Antibody mutations at a mixed acidic and hydrophobic site on a DUF4258 protein

The site posed the problem of pairing with exposed charges while covering the hydrophobic side chains between them. Its glutamates lay close to valines, leucines and aromatic rings, with basic residues nearby. The target was a DUF4258 domain-containing protein, or possibly one domain of it, from unclassified Candidatus Micrarchaeota, and the binder was an antibody Fv. All structures and outcomes described here were computed, and none came from an assay.

Target sequence: MEYPFPKWLGKPVLFSRHASEEALNDNIPAAKILETLEEGVETKEKRRKGVLELVKGFKDEVLKVVVADRGDCWLVVTVIRFKR

Starting Fv: VH: EVQLVESGGGLIQPGGSLRLSCAASGLTYGLLKMHWVRQAPGKGLEWVSVLYGSGSTKYADSVKGRFTISRNNSKNTLYLQMNSLRAEDTAIYYCARNLVESGGSWGQGTLVTVSS VL: DIQMTQSPSSVSASVGDRVTITCRASQGVYGFLAWYQQKPGKAPQLLIYAADTLKSGVPPRFSGSGSGTDFTLTITSLQPEDFASYYCQQYDFGSPYTFGGGTKVEIK

Predicted structure:
Amino acid sequence: MEYPFPKWLGKPVLFSRHASEEALNDNIPAAKILETLEEGVETKEKRRKGVLELVKGFKDEVLKVVVADRGDCWLVVTVIRFKR
Amino acid sequence: EVQLVESGGGLIQPGGSLRLSCAASGLTYGLLKMHWVRQAPGKGLEWVSVLYGSGSTKYADSVKGRFTISRNNSKNTLYLQMNSLRAEDTAIYYCARNLVESGGSWGQGTLVTVSS
Amino acid sequence: DIQMTQSPSSVSASVGDRVTITCRASQGVYGFLAWYQQKPGKAPQLLIYAADTLKSGVPPRFSGSGSGTDFTLTITSLQPEDFASYYCQQYDFGSPYTFGGGTKVEIK
């Protein structure tokens, strides 16, 4: 499934097959994933090269979005939901 | 490794304008979500504005309509344009990046004094 | 906005003392809470994130605890370099950041 995202840090945002399946299976709307990319924060001191992990709280859940720099795009690798 | 250096502060009369700069070095992904935070003399920290990775912005109500956050990605520089300055805008202004990615990176601050 | 209520506003203490600072959020946060130290004339420095995780290089006499709405920073044996102001900050709901009002730790 394709999510209509604006450019982020100057590059388009694309989803891996795995991340698309995670979002669909958990009924996570693209707007929430985008909000997590925009308003989320890194919570780990060490970061793998080329990878960002962003976390944002919502009323009843916490969302983590993992993106990788592919040069010409940001690839969403994983979307994880944690219940509160 | 990430370093943030603010400049452009000074003494200005009420109603005046200043532009603050925050020069960034050591960035891997450019000016990812950047904040301005200020601190009046003897007071606590007050969030002022954020610039997101998409270019979207938000402002504290106290500065909305008077302050504009912006960036120049080719220079890795964040700006805060401050117009219609008031005495209550007197503060040290810090630029800051994401919570932990750059070791809790804050600049050293630049003092803005608004006084007749 | 989430309001952060920090107490006490100041504390007078001696070297070697145990100091406890508390912070209460107006609504539950997942544990995405940070503590900063600020020395006069300097920018704030991150001490603790995720409520209880020490930033690299922070001395082990600093500790954080708490969950939900109530959080605590503890300094177990106050050192001369610890006389400073301390701030809590929540980042559970993203931007804007919200800070506690601060606690000044002063020499007795």

The prefixes H: and L: mark the binder's heavy and light chains, and unprefixed residues belong to the target. Numbering runs sequentially along each chain. Each variant was built on and compared with the baseline, the best design up to that point.

The first variant changed F to L at position L:32, where the CDR-L1 ring had rested on V55 and V62. It ranked worse. Leucine only grazed K56 and G57, and the contacts of L:Y30 with V62 and H:V100 with T43 disappeared. In this setting, the ring probably helped seat the light chain on the valines.

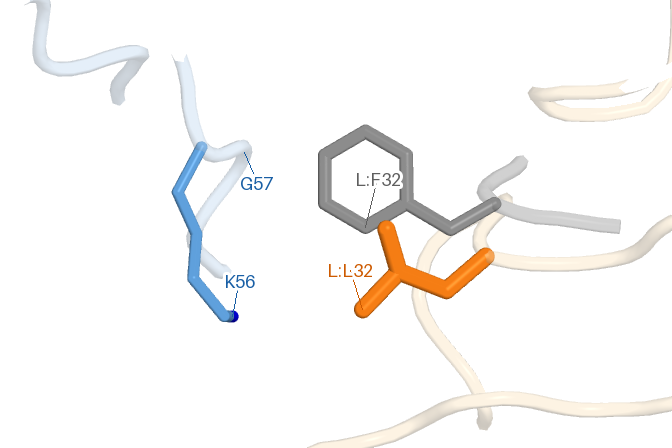
F to L at L:32 near K56 and G57, with the old binder laid onto the new pose, the old side chain in gray, the new one in orange and target residues in blue. Here and below, any dashes link polar atoms that lie close in one sampled model; the text follows the consensus of the predictions, so the two can differ.

Variant 2 combined V to A at H:100, D to K at L:92 and F to E at L:93. The valine had touched T43, the aspartate had formed a salt bridge with R84 and a backbone hydrogen bond with G57, and the phenylalanine had lain against G57 and F58. Predicted affinity decreased sharply, and no reliable pose emerged. Charge reversal near R84 and loss of the ring were both plausible causes.

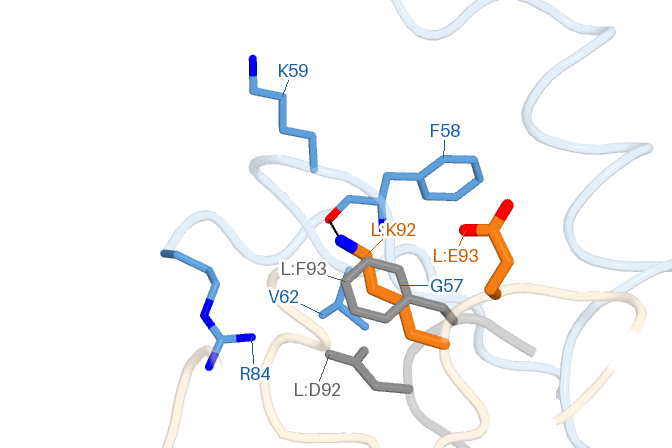
D to K at L:92 and F to E at L:93, with G57, F58, K59, V62 and R84.

Variant 3 changed F to V at L:32, on the V55/V62 patch, along with S to N at L:56, which had no stable contact, and S to H at L:95, which grazed E39. The set was predicted to impair binding. None of the new residues engaged the target consistently, and H:E101 came close to the like-charged E53. Lost valine packing may have contributed.

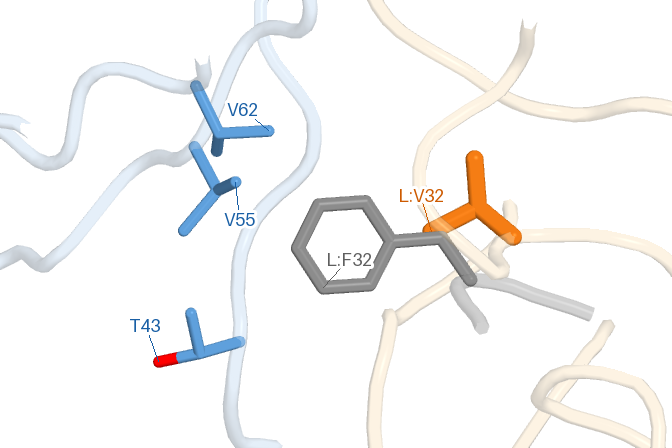
F to V at L:32, with T43, V55 and V62.

In variant 4, K to S at H:33 accompanied Y to R at H:52 and V to E at L:29. The lysine had hydrogen-bonded to the E39 backbone, the tyrosine had covered E38 and E39, and the valine had brushed R84. This variant ranked worse. Arginine formed a salt bridge with E39 and L:E29 made a backbone hydrogen bond with K59, but serine scarcely reached E38. The pose shifted and lost contacts with T43, V62 and R84, which apparently outweighed the gains.

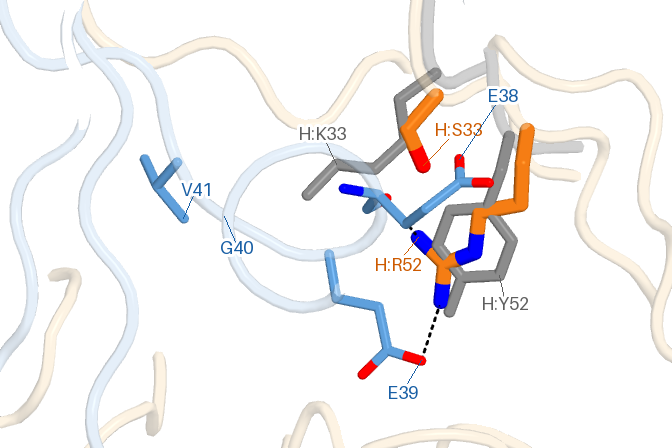
Y to R at H:52 and K to S at H:33, with E38, E39, G40 and V41.

Variant 5 changed K to E at H:58, a CDR-H2 residue that had formed a salt bridge with E39. The mutation was predicted to be strongly deleterious and yielded no dependable pose. Placing a carboxylate beside the acidic helix presumably turned attraction into repulsion.

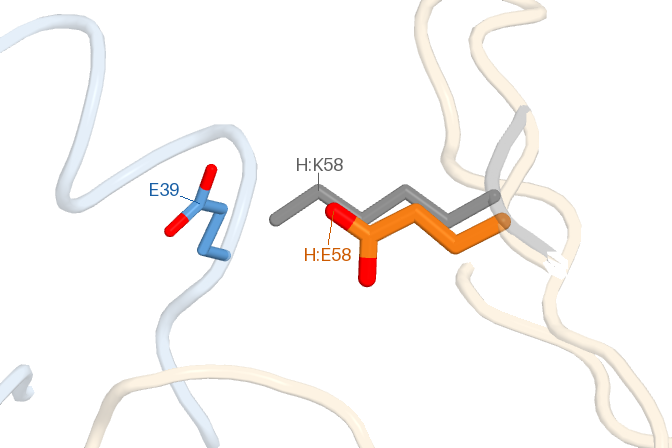
K to E at H:58, with E39.

Variant 6 introduced L to R at H:32, S to P at H:102 and S to P at L:95. The leucine had packed against W8 and L9, H:S102 had no stable contact, and L:S95 had grazed E39. Predicted affinity increased greatly, and all three mutations entered the baseline. Arginine retained the W8/L9 packing, H:P102 met E45, and L:P95 remained peripheral. H:E101 gained packing on V41 and a hydrogen bond to the E42 backbone, and H:S54 reached P6, although some earlier contacts lapsed. Proline may have steadied CDR-H3, and arginine may have suited the acidic surroundings, but their contributions were not separated.

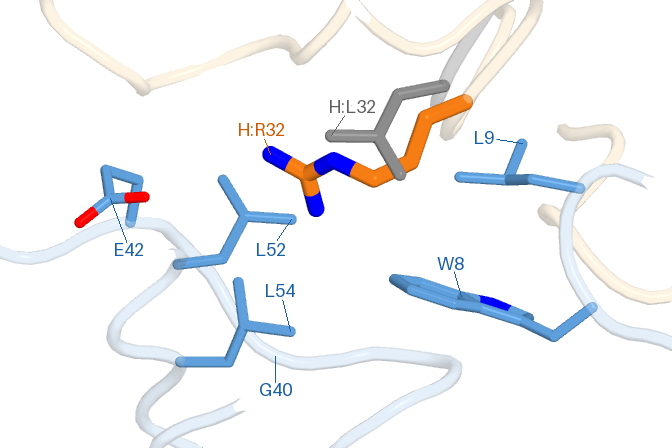
L to R at H:32, with W8, L9, G40, E42, L52 and L54.

Variant 7 changed Y to N at L:30, where the ring now touched V62 and R84. The mutation was predicted to be neutral and was not retained. Asparagine packed against R84 and hydrogen-bonded to it, perhaps offsetting the loss of V62.

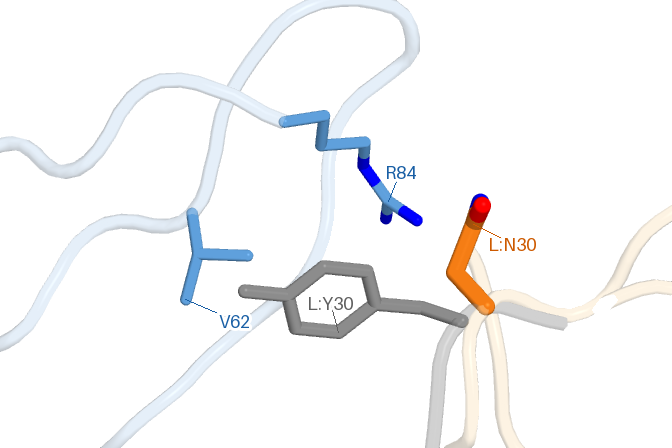
Y to N at L:30, with V62 and R84.

Variant 8 comprised L to I at H:99, V to G at H:100 and P to T at L:95. The leucine had no persistent contact, the valine sat on V41, and the proline brushed E39. The ranking barely moved, and the baseline stood. None of the replacements held a contact, but salt bridges appeared from H:R32 to E42 and from H:K58 to E39. The original side chains seemed dispensable, at least with this compensation.

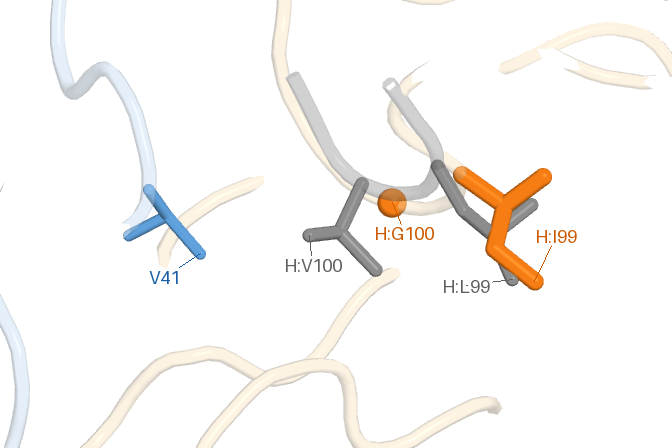
V to G at H:100 and L to I at H:99, with V41.

Variant 9 joined V to A at H:100, beside V41, with G to N at L:31, which had no stable contact, and D to K at L:92, the partner of R84. Predicted affinity was essentially unchanged, so the set was left out. Alanine lost contact and asparagine grazed R84, while lysine hydrogen-bonded to the backbone at G57 and F58. The R84 salt bridge thus appeared replaceable. Tolerance of two mutations from variant 2 cast suspicion on its glutamate at L:93, though the baselines differed.

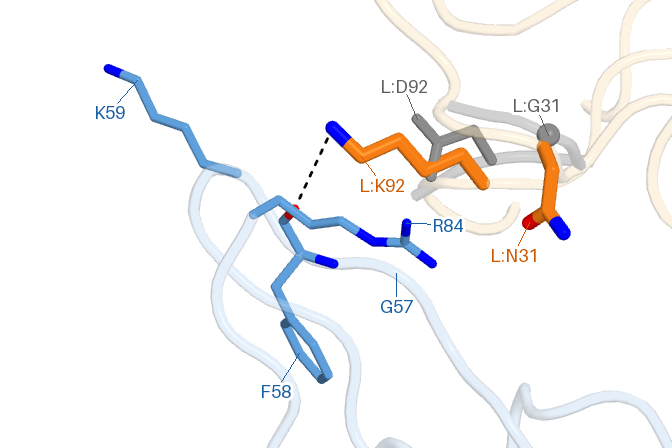
D to K at L:92 and G to N at L:31, with G57, F58, K59 and R84.

Variant 10 changed R back to L at H:32, Y to R at H:52 and F to Y at L:93. The outgoing residues had touched W8/L9, E38/E39 and K56/F58/K59/R84, respectively. It ranked far worse. Leucine still packed on W8 and L9, and H:R52 formed salt bridges with both glutamates. L:Y93 kept F58 and K59 but lost R84 and the backbone hydrogen bond to K56. These modest differences did not readily explain so large a decline.

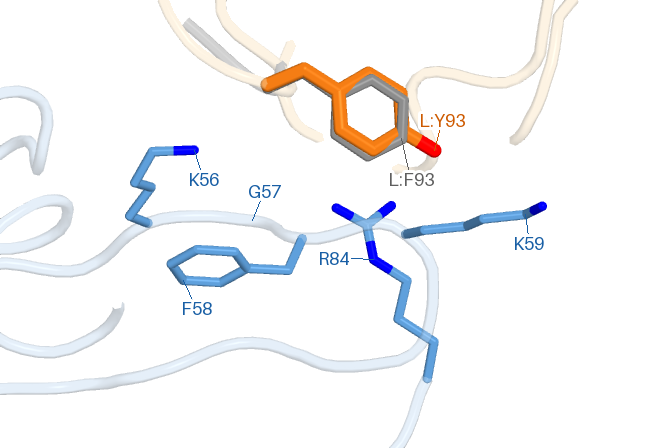
F to Y at L:93, with K56, G57, F58, K59 and R84.

Variant 11 paired Y to R at H:52, over E38 and E39, with F to G at L:32 and Y to D at L:91. The light-chain rings had covered V55/G57/V62 and V41, respectively. The combination was predicted to be neutral and was not adopted. Arginine bridged both glutamates, glycine barely reached V41, and aspartate kept V41 but approached the like-charged E39. H:R32 gained a salt bridge with E42 and packing on L54. Heavy-chain gains may have balanced light-chain losses, so the L:32 ring was not required in every context.

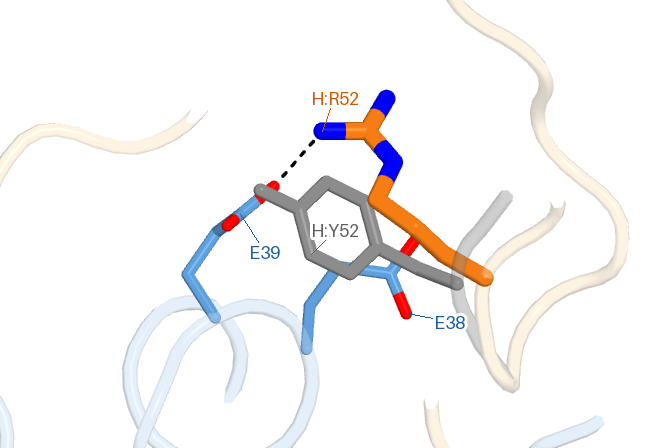
Y to R at H:52, with E38 and E39.

Variant 12 changed Y to S at L:30, next to V62 and R84. It ranked about level with the baseline, which was kept. Serine hydrogen-bonded to R84 as asparagine had, suggesting that a small polar group sufficed here.

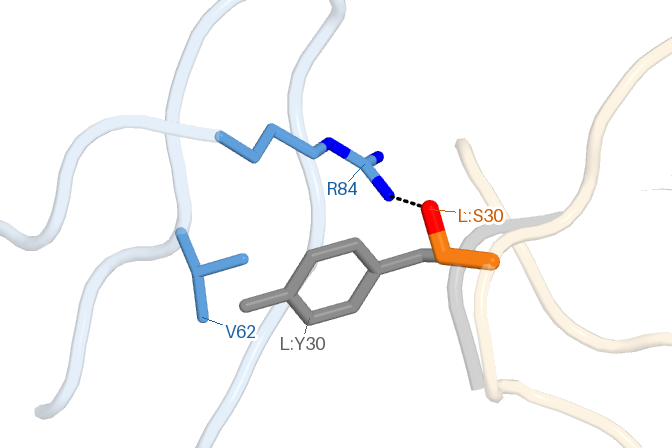
Y to S at L:30, with V62 and R84.

Variant 13 carried Y to A at H:52, S to R at H:54 and F to Y at L:32. The tyrosine had covered E38 and E39, the serine had touched P6 and hydrogen-bonded to E38, and the phenylalanine had lain on V55, G57 and V62. Predicted affinity decreased. Alanine touched only E38, arginine kept only a backbone hydrogen bond to E38, and L:Y32 retained the valines. New contacts from H:S56 to E38 apparently did not repay these losses.

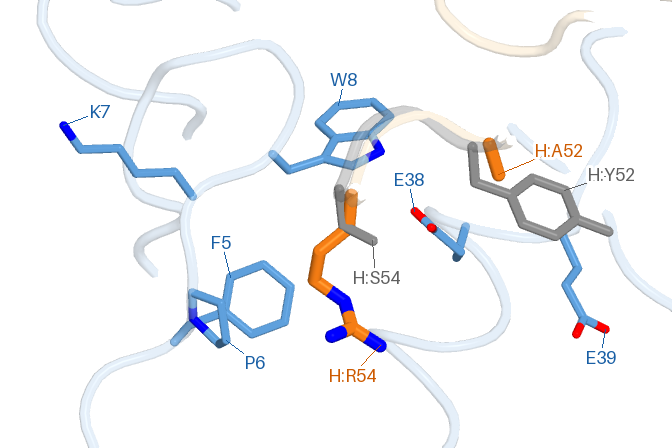
S to R at H:54 and Y to A at H:52, with F5, P6, K7, W8, E38 and E39.

Variant 14 changed G to A at H:53, whose backbone had hydrogen-bonded to that of L9. This mutation was predicted to improve binding and joined the baseline. Alanine and H:Y29 both packed on L9, and the H:K58 salt bridge with E39 returned. Better hydrophobic coverage of L9 probably outweighed the loss of backbone hydrogen bonds there and between H:Y29 and G50.

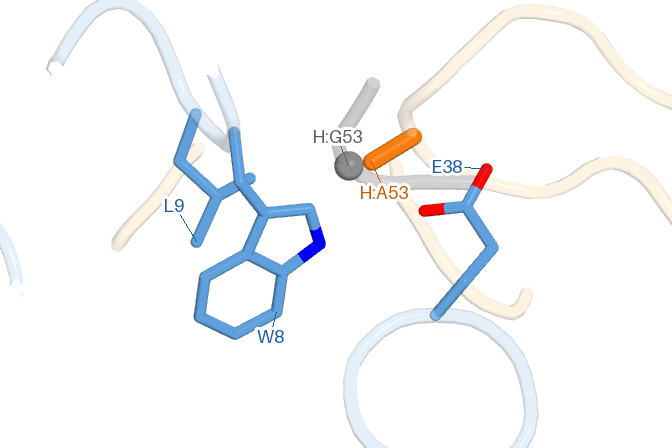
G to A at H:53, with W8, L9 and E38.

Variant 15 changed P to R at H:102, where proline had rested on E45. It ranked far worse. Arginine kept that packing and added a salt bridge with E45, but H:R32 left W8 and H:K58 lost E39. Charge pairing seemed a poor substitute for proline's constraint on the loop.

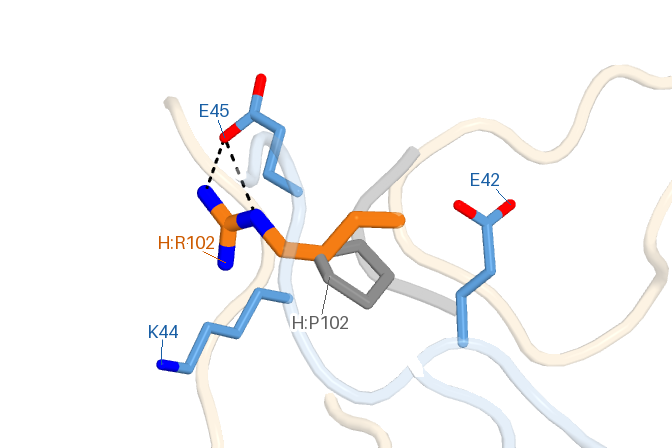
P to R at H:102, with E42, K44 and E45.

Variant 16 changed the same E45-facing residue, P to L at H:102. The mutation was predicted to impair binding severely. Leucine only skimmed E42 and R47, and L:F32 lost G57, suggesting that hydrophobicity alone could not replace proline.

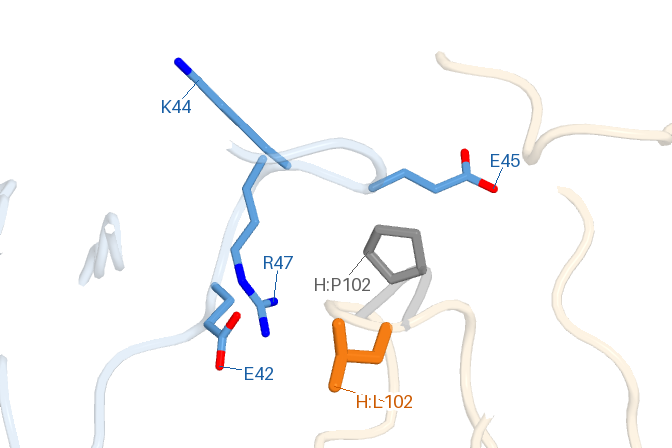
P to L at H:102, with E42, K44, E45 and R47.

Variant 17 changed Y to K at H:52, where the ring had spanned E38 and E39. It was predicted to be deleterious. Lysine formed a salt bridge with E39 but gave up the packing, while H:K58 lost its own bridge and H:R32 left W8. The two lysines may have competed for one carboxylate.

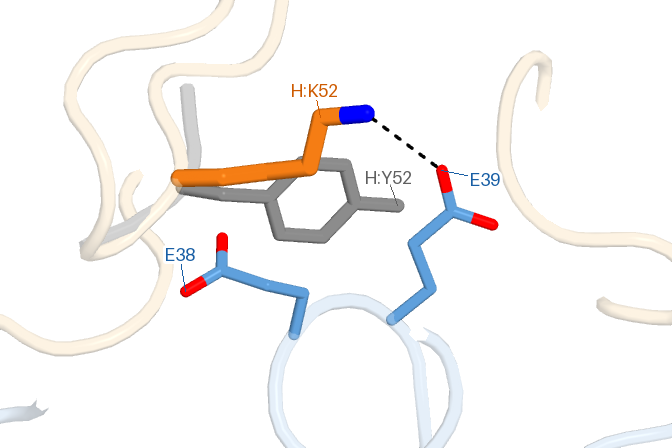
Y to K at H:52, with E38 and E39.

Variant 18 changed P to I at H:102, again beside E45. Predicted affinity decreased markedly. Isoleucine packed on K44 and E45, while H:V100 lost V41. Because charged and hydrophobic replacements all fared poorly, proline's value probably lay in shaping CDR-H3.

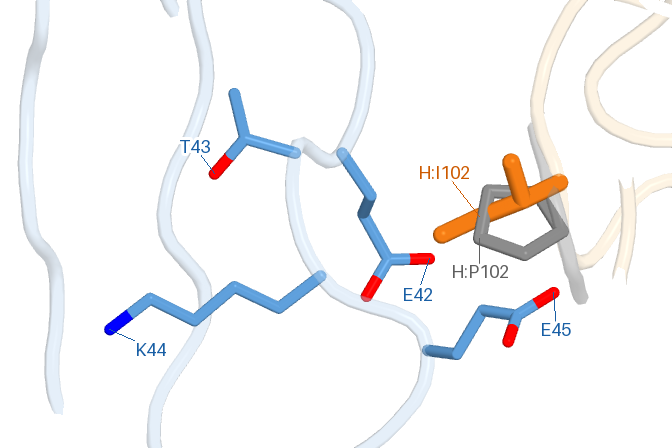
P to I at H:102, with E42, T43, K44 and E45.

The best design overall was variant 14, which carried L to R at H:32, G to A at H:53, S to P at H:102 and S to P at L:95. It ranked far better than the start, and its interface was predicted with confidence.

Final Fv: VH: EVQLVESGGGLIQPGGSLRLSCAASGLTYGLRKMHWVRQAPGKGLEWVSVLYASGSTKYADSVKGRFTISRNNSKNTLYLQMNSLRAEDTAIYYCARNLVEPGGSWGQGTLVTVSS VL: DIQMTQSPSSVSASVGDRVTITCRASQGVYGFLAWYQQKPGKAPQLLIYAADTLKSGVPPRFSGSGSGTDFTLTITSLQPEDFASYYCQQYDFGPPYTFGGGTKVEIK

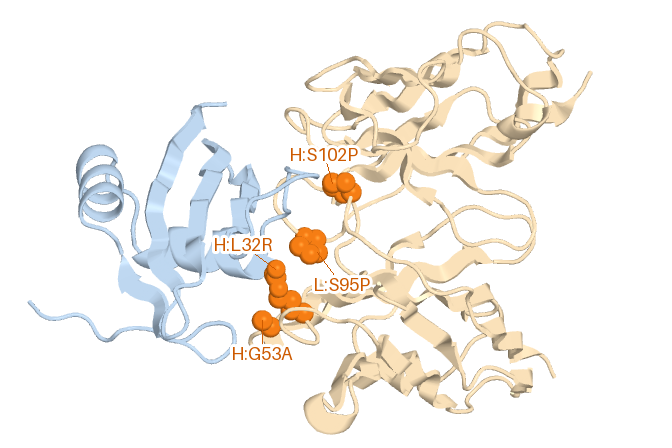
The whole final complex, with the target in pale blue, the binder in pale orange and side chains that differ from the start as orange spheres.

The predictions favored a binder that covered W8 and L9, using alanine at H:53, tyrosine at H:29 and arginine at H:32, although the arginine was never tested alone. At the E38/E39 helix, they favored tyrosine packing from H:52, a hydrogen-bonding serine at H:54 and a positive charge at H:58. Proline at H:102 was strongly preferred beside E45, with neighboring H:E101 contacting V41 and the E42 backbone.

On the light chain, the predictions supported phenylalanine at L:32 over V55 and V62 and, more tentatively, at L:93 against F58 and K59. L:30 accepted small polar residues, and H:99, H:100, L:92 and L:95 tolerated changes in combination. The clearest things to avoid were an acidic residue at H:58, replacement of the H:102 proline, and trading the H:52 ring for lysine. An added salt bridge alone was no guarantee of higher predicted affinity.